Biochemist: The target is a CENP-V/GFA domain-containing protein from Tremellales: MSDTITGSCNCGSITVTIPKPEGVVLCHCINCRKSSGSLTSGNFSTPTKDVQVKGEPSQYKNPGTSGNEVTRKFCGNCGSPILTVIADPSVVFVKAGLFDPHTVPAPSAHLFARNMEDWEIIHEGASRLEEQ

The starting binder is a nanobody, numbered sequentially along its chain: EVQLVESGGGLVQPGRSLTLSCAASGFTVKGALMGWYRQAPGKQRELVAAILARTTIYADSVKGRFTISRDNAKNSIYLQMNSLRPEDTALYYCAAYSFLDDRQYWGQGTQVTVSS

Structure prediction before any mutation:
Amino acid sequence: MSDTITGSCNCGSITVTIPKPEGVVLCHCINCRKSSGSLTSGNFSTPTKDVQVKGEPSQYKNPGTSGNEVTRKFCGNCGSPILTVIADPSVVFVKAGLFDPHTVPAPSAHLFARNMEDWEIIHEGASRLEEQ
Amino acid sequence: EVQLVESGGGLVQPGRSLTLSCAASGFTVKGALMGWYRQAPGKQRELVAAILARTTIYADSVKGRFTISRDNAKNSIYLQMNSLRPEDTALYYCAAYSFLDDRQYWGQGTQVTVSS
């Protein structure tokens, strides 16, 4: 029996429950910066079958060929990013900011570290990847 | 151009082992979400294993039997499949999600058949 954690959007209309993650990946790529409205996006790579979403997120699909689309789901009321669905929906990226302080484990990696501001610090124990 | 090329599939007896390989070009596997998926006839494609940085995910049906690994020097990932069962019979795909491209890429697949 696996422990779970539950997070919510800023207004509370959407909640997400996932198995307790063992790490978070911090992505600094331009797409993640813009979609999160932040200098980094914290992500849990989670099997879709293990993700429980209550509420109805809005979505944005990036343009592209069929089968390669990426869908970003967010709360249409408060704007909180919820998750990213890749073309094969077996794995989703759940946004770590939805979860309470002290429940998010230490980062395992910084992706696109070349985009970090000069004053930002690589977290202890995390791999530094200058690009994907 | 991104390419993923699987190899190592074949016919094996139940209880035996097989190693699948996936060689990547057009991107670096080190920072990508890399995975193995499989599709049996008449079934939906399912995740078998995935690796991002040091984190691995396994389907419940393969935990303890299969191991995903990454060799950054060869720009490749592997799937070590031990204690194979007839229900592991499927076409196995290598997949990559590129955060840079915001896209999922797929290989052509390699057939694994487990039978007496």
């Amino acid at each position: 029996m696996s422990d779970t954690i539950t997070g919510s959007c800023n207004c509370g209309s959407i909640t997400v429950t996932i198995p307790k993650p063992e790490g978070v990946v911090l992505c600094h790529c331009i797409n993640c910066r813009k979609s999160s409205g932040s200098l980094t996006s914290g992500n849990f790579s989670t099997p879709t079958k293990d993700v429980q979403v209550k509420g109805e997120p809005s979505q944005y699909k990036n343009p592209g060929t069929s089968g390669n689309e990426v869908t970003r789901k967010f709360c249409g009321n408060c704007g909180s990013p919820i998750l990213t669905v890749i073309a094969d929906p077996s794995v989703v990226f759940v946004k770590a900011g939805l979860f309470d302080p002290h429940t998010v484990p230490a980062p395992s990696a910084h992706l696109f570290a070349r985009n970090m501001e000069d004053w930002e610090i690589i977290h202890e124990g995390a791999s530094r990847l200058e690009e994907q | 151009e991104v390419q993923l090329v699987e190899s190592g599939g074949g016919l094996v007896q139940p209880g035996r082992s097989l190693t699948l390989s996936c060689a990547a070009s057009g991107f670096t596997v080190k920072g990508a979400l890399m995975g193995w998926y499989r599709q049996a006839p008449g079934k939906q494609r399912e995740l078998v294993a995935a690796i991002l940085a040091r984190t691995t995910i396994y389907a419940d049906s393969v935990k303890g039997r299969f191991t995903i690994s990454r060799d950054n020097a060869k720009n490749s990932i592997y799937l070590q499949m031990n204690s194979l069962r007839p229900e592991d019979t499927a076409l196995y795909y290598c997949a990559a999600y590129s955060f840079l491209d915001d896209r999922q890429y797929w290989g052509q697949g390699t057939q694994v058949t487990v039978s007496s």

Where does it sit?

Structural biologist: Every structure and binding outcome here is a prediction, with no measurement behind it. The nanobody covers a hydrophobic patch that includes the target's Val25, Val91, Phe93, Leu111 and Phe112. Around it lie the target's charged Lys49 and Asp88 and its C-terminal stretch, ending at Gln132. All three CDR loops take part, along with the framework.

Biochemist: With the start as our incumbent, what does S98Y in CDR3 do?

Structural biologist: Predicted affinity decreases. Ser98 hydrogen-bonds to the target's Gln132, and tyrosine may be too long to do the same, though the mutant cannot be placed reliably.

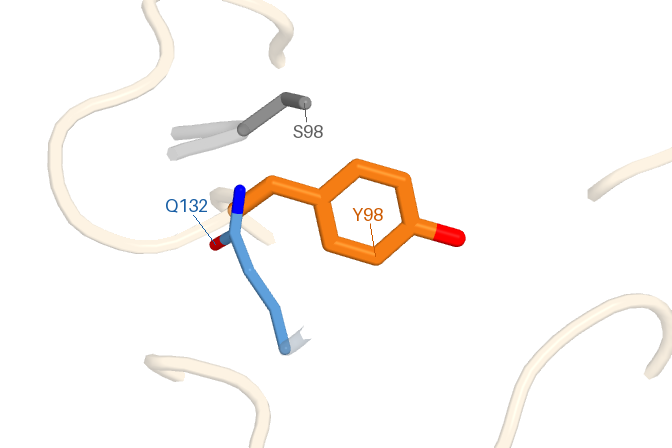
S98Y beside target Gln132, with the old side chain gray, the new one orange and the target blue. Here and below, any dashes link polar atoms that lie close in one sampled model; some don't hold up in repeat predictions, and the text doesn't count them.

Biochemist: How about L52P+L100I, in CDR2 and CDR3?

Structural biologist: That design underperforms in silico. In the incumbent, Leu52 rests on target Val25, while Leu100 meets target Phe112 and bonds through its backbone to Gln132. The new arrangement is uncertain. Proline might distort CDR2, but either mutation could be responsible.

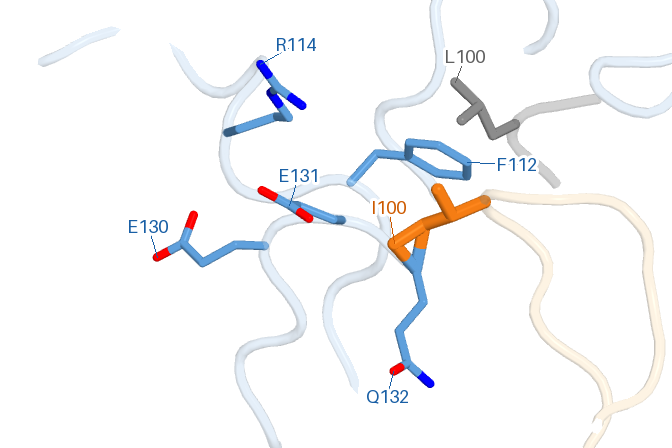
L100I near target Phe112, Arg114 and Gln132.

Biochemist: And R54K+S98I, in the same loops?

Structural biologist: The pair is expected to hurt. Arg54 hydrogen-bonds to the target's Ser127 and the backbones of Ser108 and Gly125. Lysine offers fewer donors, and isoleucine lacks the hydroxyl of Ser98, so lost hydrogen bonds are plausible, although no dependable pose confirms it.

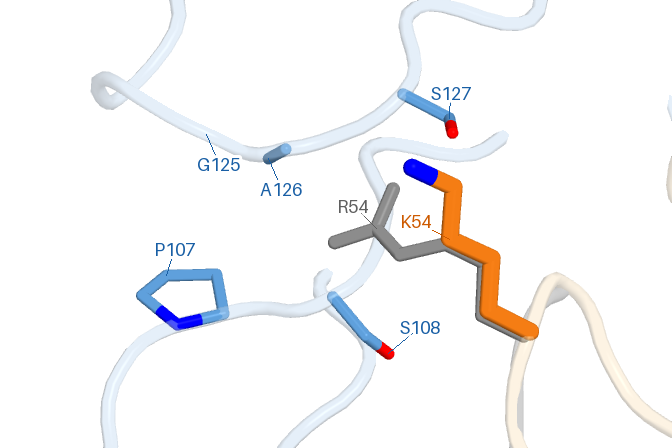
R54K overlaid on the earlier design's pose, near target Ser108, Gly125 and Ser127.

Biochemist: What happens with T56R in CDR2?

Structural biologist: Predicted affinity increases, and this becomes the incumbent. The contacts don't explain why, since neither threonine nor arginine touches the target steadily. Some even disappear: Tyr97 leaves target Phe93, Trp106 leaves target Asp88, and Asp102 loses its salt bridge to target Arg72.

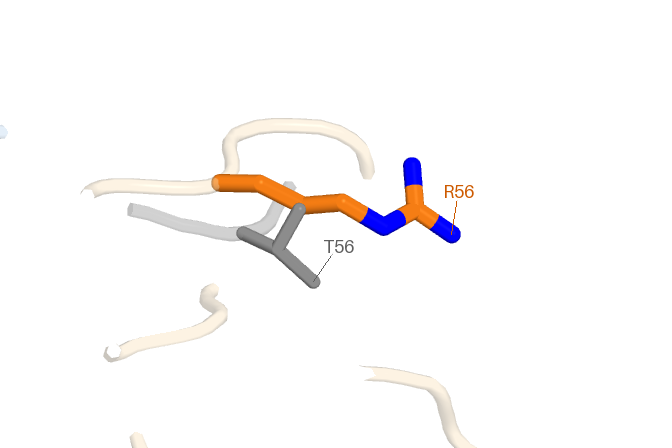
T56R, with no target residue close enough to draw.

Biochemist: What about its neighbour, I57Y?

Structural biologist: It is predicted to be very harmful. Ile57 lies against the target's Ser45 and Pro47, and with tyrosine the complex has no trustworthy model. That spot may suit a compact aliphatic group better than a ring.

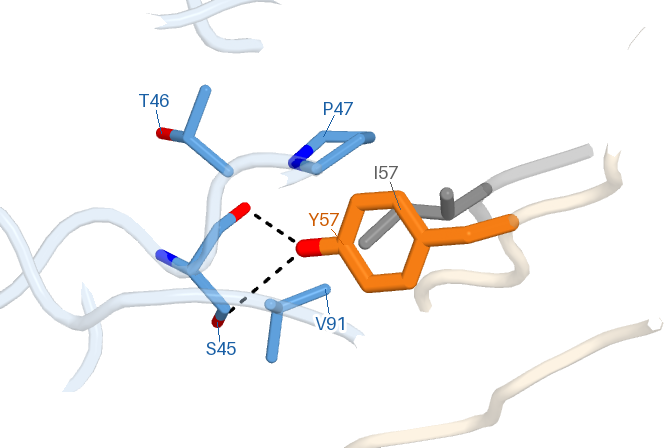
I57Y near target Ser45, Pro47 and Val91.

Biochemist: How does F99L+R103K fare in CDR3?

Structural biologist: It is predicted to be harmless but brings no gain, so the incumbent stays. Phe99 contacts the target's Phe93, Leu111 and Phe112. Leucine keeps Phe112 and adds packing and a backbone hydrogen bond with target Gln132, perhaps in compensation. Binder position 103 shifts from target Asn68 to Ser66.

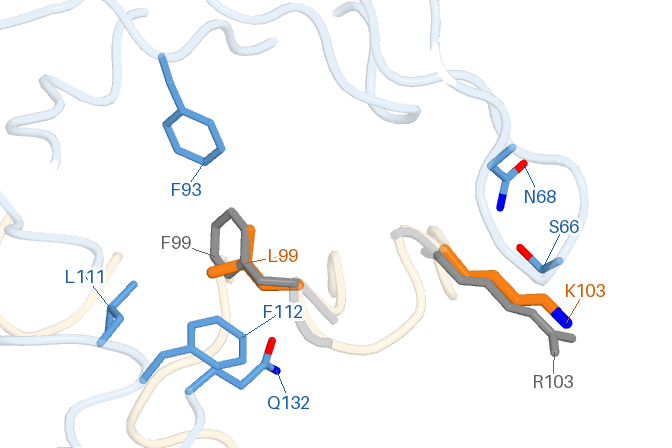
F99L+R103K with target Ser66, Asn68, Phe93, Leu111, Phe112 and Gln132.

Biochemist: And R54F+I57S in CDR2?

Structural biologist: Predicted affinity decreases. Phe54 still touches target Ser108 but cannot make arginine's hydrogen bond to the Gly125 backbone. The small Ser57 keeps target Pro47 and loses Ser45. Either loss could matter.

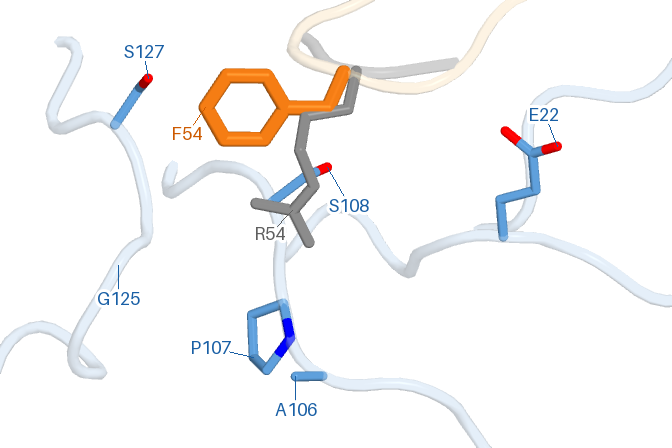
R54F near target Pro107, Ser108 and Gly125.

Biochemist: What does L52T+F99V do?

Structural biologist: It underperforms badly in silico. Leu52 now lies on target Val25 and Phe93, and Phe99 covers Phe93, Leu111 and Phe112. Shortening both probably leaves the hydrophobic patch poorly filled, though the mutant's placement is too uncertain to tell.

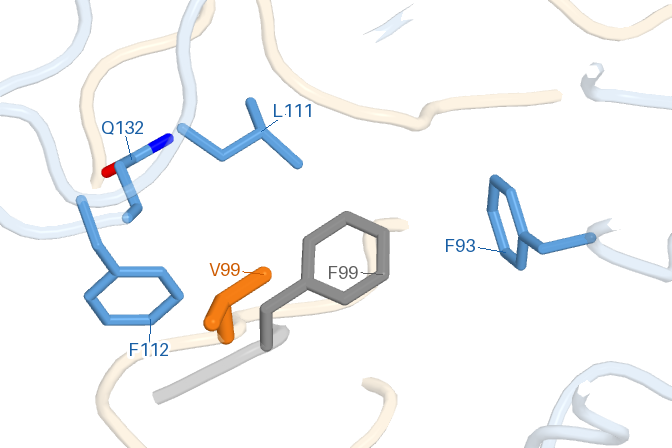
F99V overlaid on the earlier design's pose, near target Phe93, Leu111 and Phe112.

Biochemist: How about I57W+Q104A, in CDR2 and CDR3?

Structural biologist: This is expected to hurt. Trp57 retains the target's Ser45 and Pro47 and also reaches Val91, but Ala104 gives up glutamine's hydrogen bond and packing with target Asp88. The cost could come from that loss or from tryptophan's bulk.

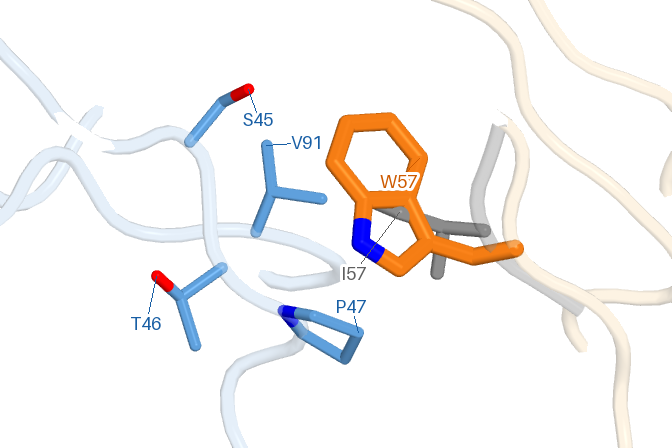
I57W near target Ser45, Pro47 and Val91.

Biochemist: And T55I+L100T, in those loops again?

Structural biologist: The design outperforms the incumbent in silico and replaces it. Thr55 only grazes target Gly23 and Ser45, whereas Ile55 settles against Gly23, Val24 and Ser108. Thr100 trades leucine's contact with target Phe112 for a hydrogen bond to the Glu131 backbone. Both nonpolar packing and the new bond may contribute.

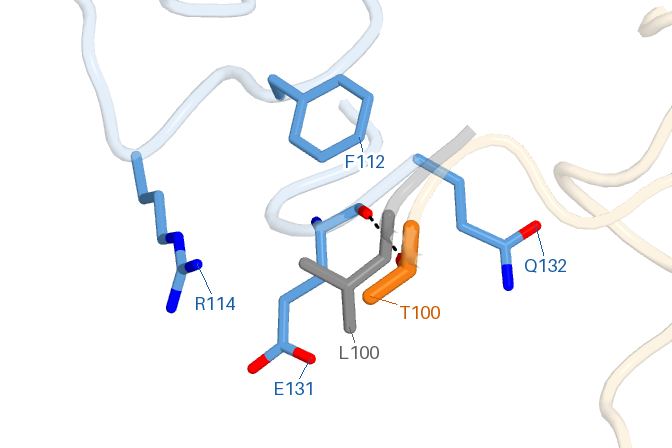
L100T near target Phe112, Glu131 and Gln132.

Biochemist: What of K30L+R54K, in CDR1 and CDR2?

Structural biologist: Predicted affinity is about unchanged, and neither mutation is kept. Leu30 leans on target Leu129 as lysine does, and Lys54 preserves the hydrogen bond to the target's Gly125 backbone. Each seems to cover its predecessor's role.

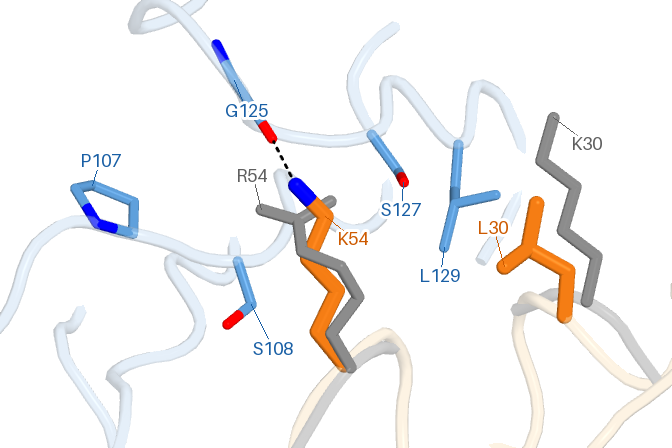
K30L+R54K with target Ser108, Gly125 and Leu129.

Biochemist: What does G31Q do in CDR1?

Structural biologist: Predicted affinity decreases sharply. Gly31 only brushes the target, while glutamine hydrogen-bonds to the backbones of target Phe112 and Glu131 and touches Leu129. But contacts shift elsewhere: among other changes, binder Tyr37 loses its hydrogen bond to target Asp88, and Tyr97 leaves target Ala87. The local gains may come at the expense of the overall fit.

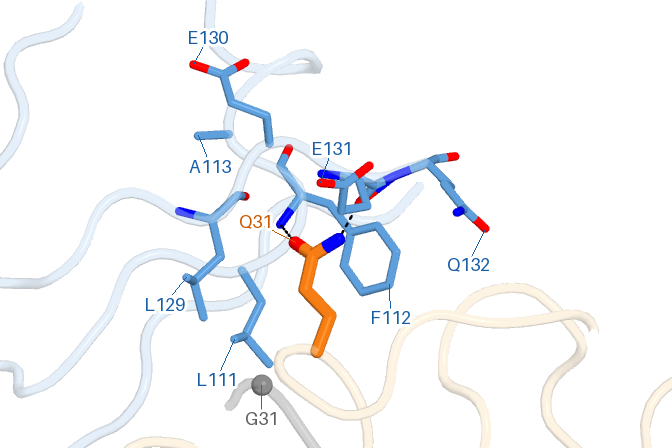
G31Q near target Phe112, Leu129 and Glu131.

Biochemist: And R54L+Y97L, in CDR2 and CDR3?

Structural biologist: That is expected to hurt a great deal. Leucine's side chain cannot replace Arg54's bond to target Gly125, and it may fit target Ile86 and Ala87 less well than the Tyr97 ring. This is inference, as no clear pose emerges.

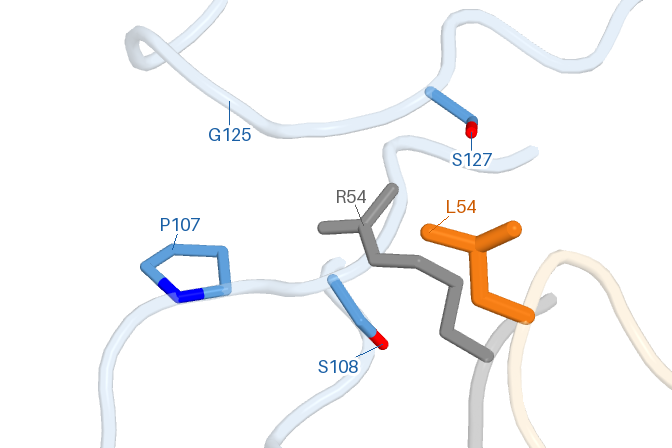
R54L near target Pro107, Ser108 and Gly125.

Biochemist: How does Q104H fare alone?

Structural biologist: It underperforms in silico. Histidine stays against target Asp88 but loses glutamine's hydrogen bond, and a new backbone bond from binder Asp102 to target Asn68 apparently doesn't compensate. Together with the alanine design, this suggests that the bond to Asp88 matters.

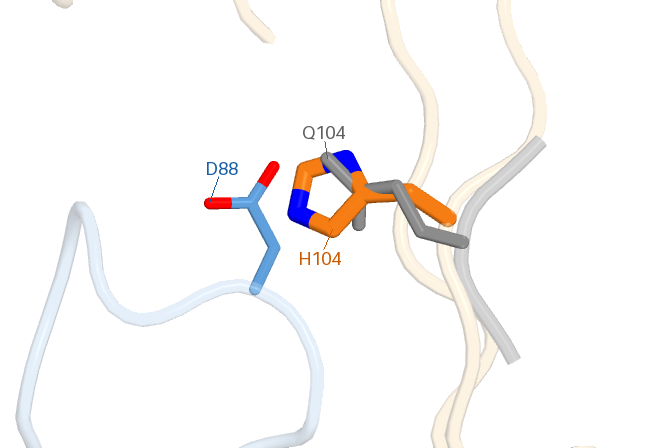
Q104H beside target Asp88.

Biochemist: What about G31D+D102T, in CDR1 and CDR3?

Structural biologist: The pair is predicted to be helpful and is carried forward. Asp31 nestles against target Leu129 and Glu130, bonding to the Glu130 backbone despite their like charges. Thr102 keeps aspartate's contact with target Val70. Binder Lys30 also gains a hydrogen bond to the target's Arg128 backbone, and Thr100 one to Glu130. This network may explain the gain, but neither mutation can be credited alone.

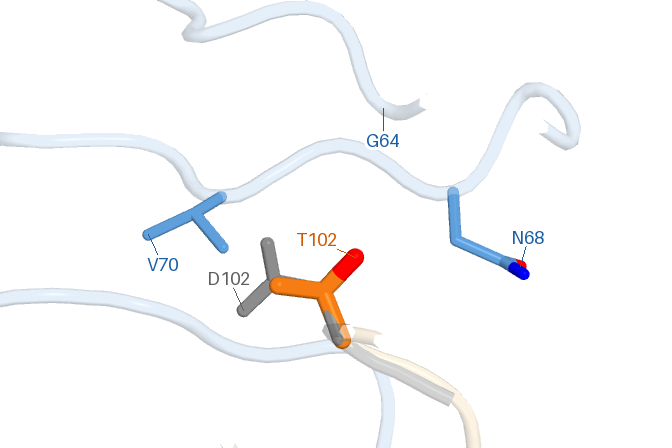
D102T near target Gly64, Asn68 and Val70.

Biochemist: And K30W+T100W?

Structural biologist: Predicted affinity decreases. Trp30 lies against target Ser127 and Leu129, and Trp100 against target Gln132, but the old residues' hydrogen bonds to Arg128 and Glu130 are gone. Aromatic bulk seems a poor substitute for them.

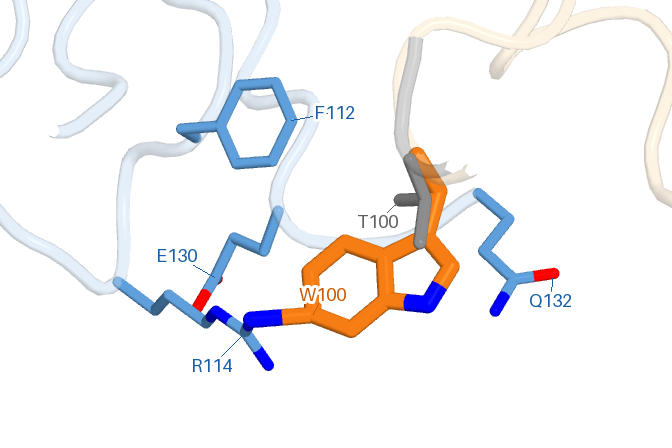
T100W near target Phe112, Glu130 and Gln132.

Biochemist: What does K30L do by itself?

Structural biologist: Here it is predicted to be very harmful. Leucine keeps target Leu129 but loses the bond to the Arg128 backbone, and binder Asp31 slips from target Glu130 to Gln132. In the harmless K30L+R54K design, that network was not there to lose, so the value of Lys30 probably depends on its surroundings.

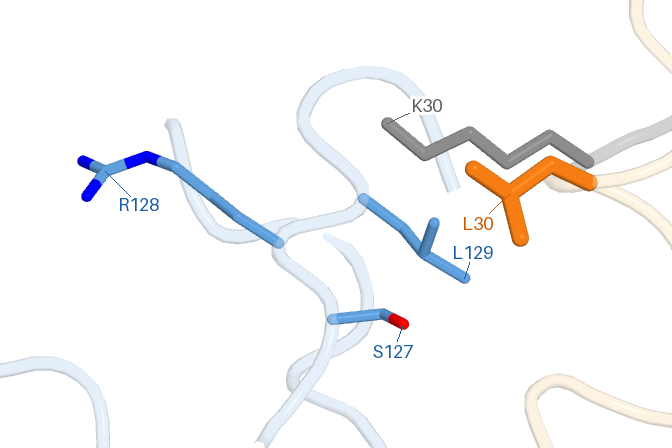
K30L near target Ser127, Arg128 and Leu129.

Biochemist: Which design comes out best overall?

Structural biologist: G31D+T55I+T56R+L100T+D102T, which far outperforms the start in silico and has a confidently modelled interface: EVQLVESGGGLVQPGRSLTLSCAASGFTVKDALMGWYRQAPGKQRELVAAILARIRIYADSVKGRFTISRDNAKNSIYLQMNSLRPEDTALYYCAAYSFTDTRQYWGQGTQVTVSS

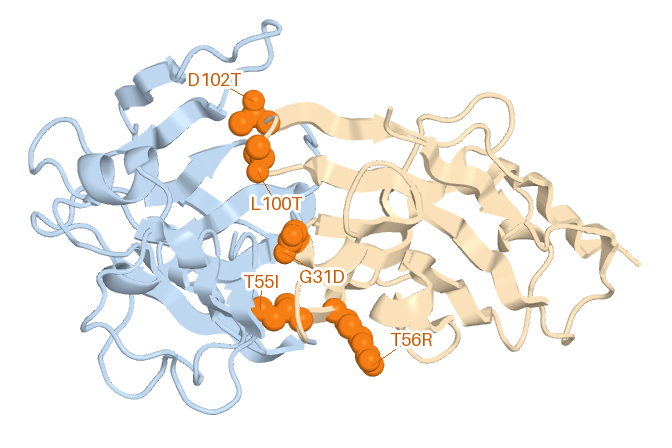
The whole final complex, with the target pale blue, the binder pale orange and the side chains that differ from the start as orange spheres.

Biochemist: So what does this target want from a binder?

Structural biologist: The predictions favor a hydrophobic centre with hydrogen bonds around it. In the centre, binder Leu52 and Phe99 cover the patch around target Phe93, with leucine apparently tolerated at 99. Aliphatic Ile55 and Ile57 extend the packing to target Val24 and Pro47, and Tyr97 lies over target Ile86.

At the rim, they favor Lys30, Asp31 and Thr100 bonding to the target's C-terminal stretch, a basic donor at 54 reaching target backbone, and Gln104 and framework Tyr37 bonding to target Asp88. Framework Asp60 pairs with target Lys49, and Arg56 is favored for reasons the contacts don't reveal.

They argue against aromatics at 57, glutamine at 31, larger residues at 98, shrinking 52 and 99 together, and trading rim hydrogen bonds for hydrophobic bulk. Several of those warnings rest on paired mutations, and a substitution that is tolerated in one design can be costly in another.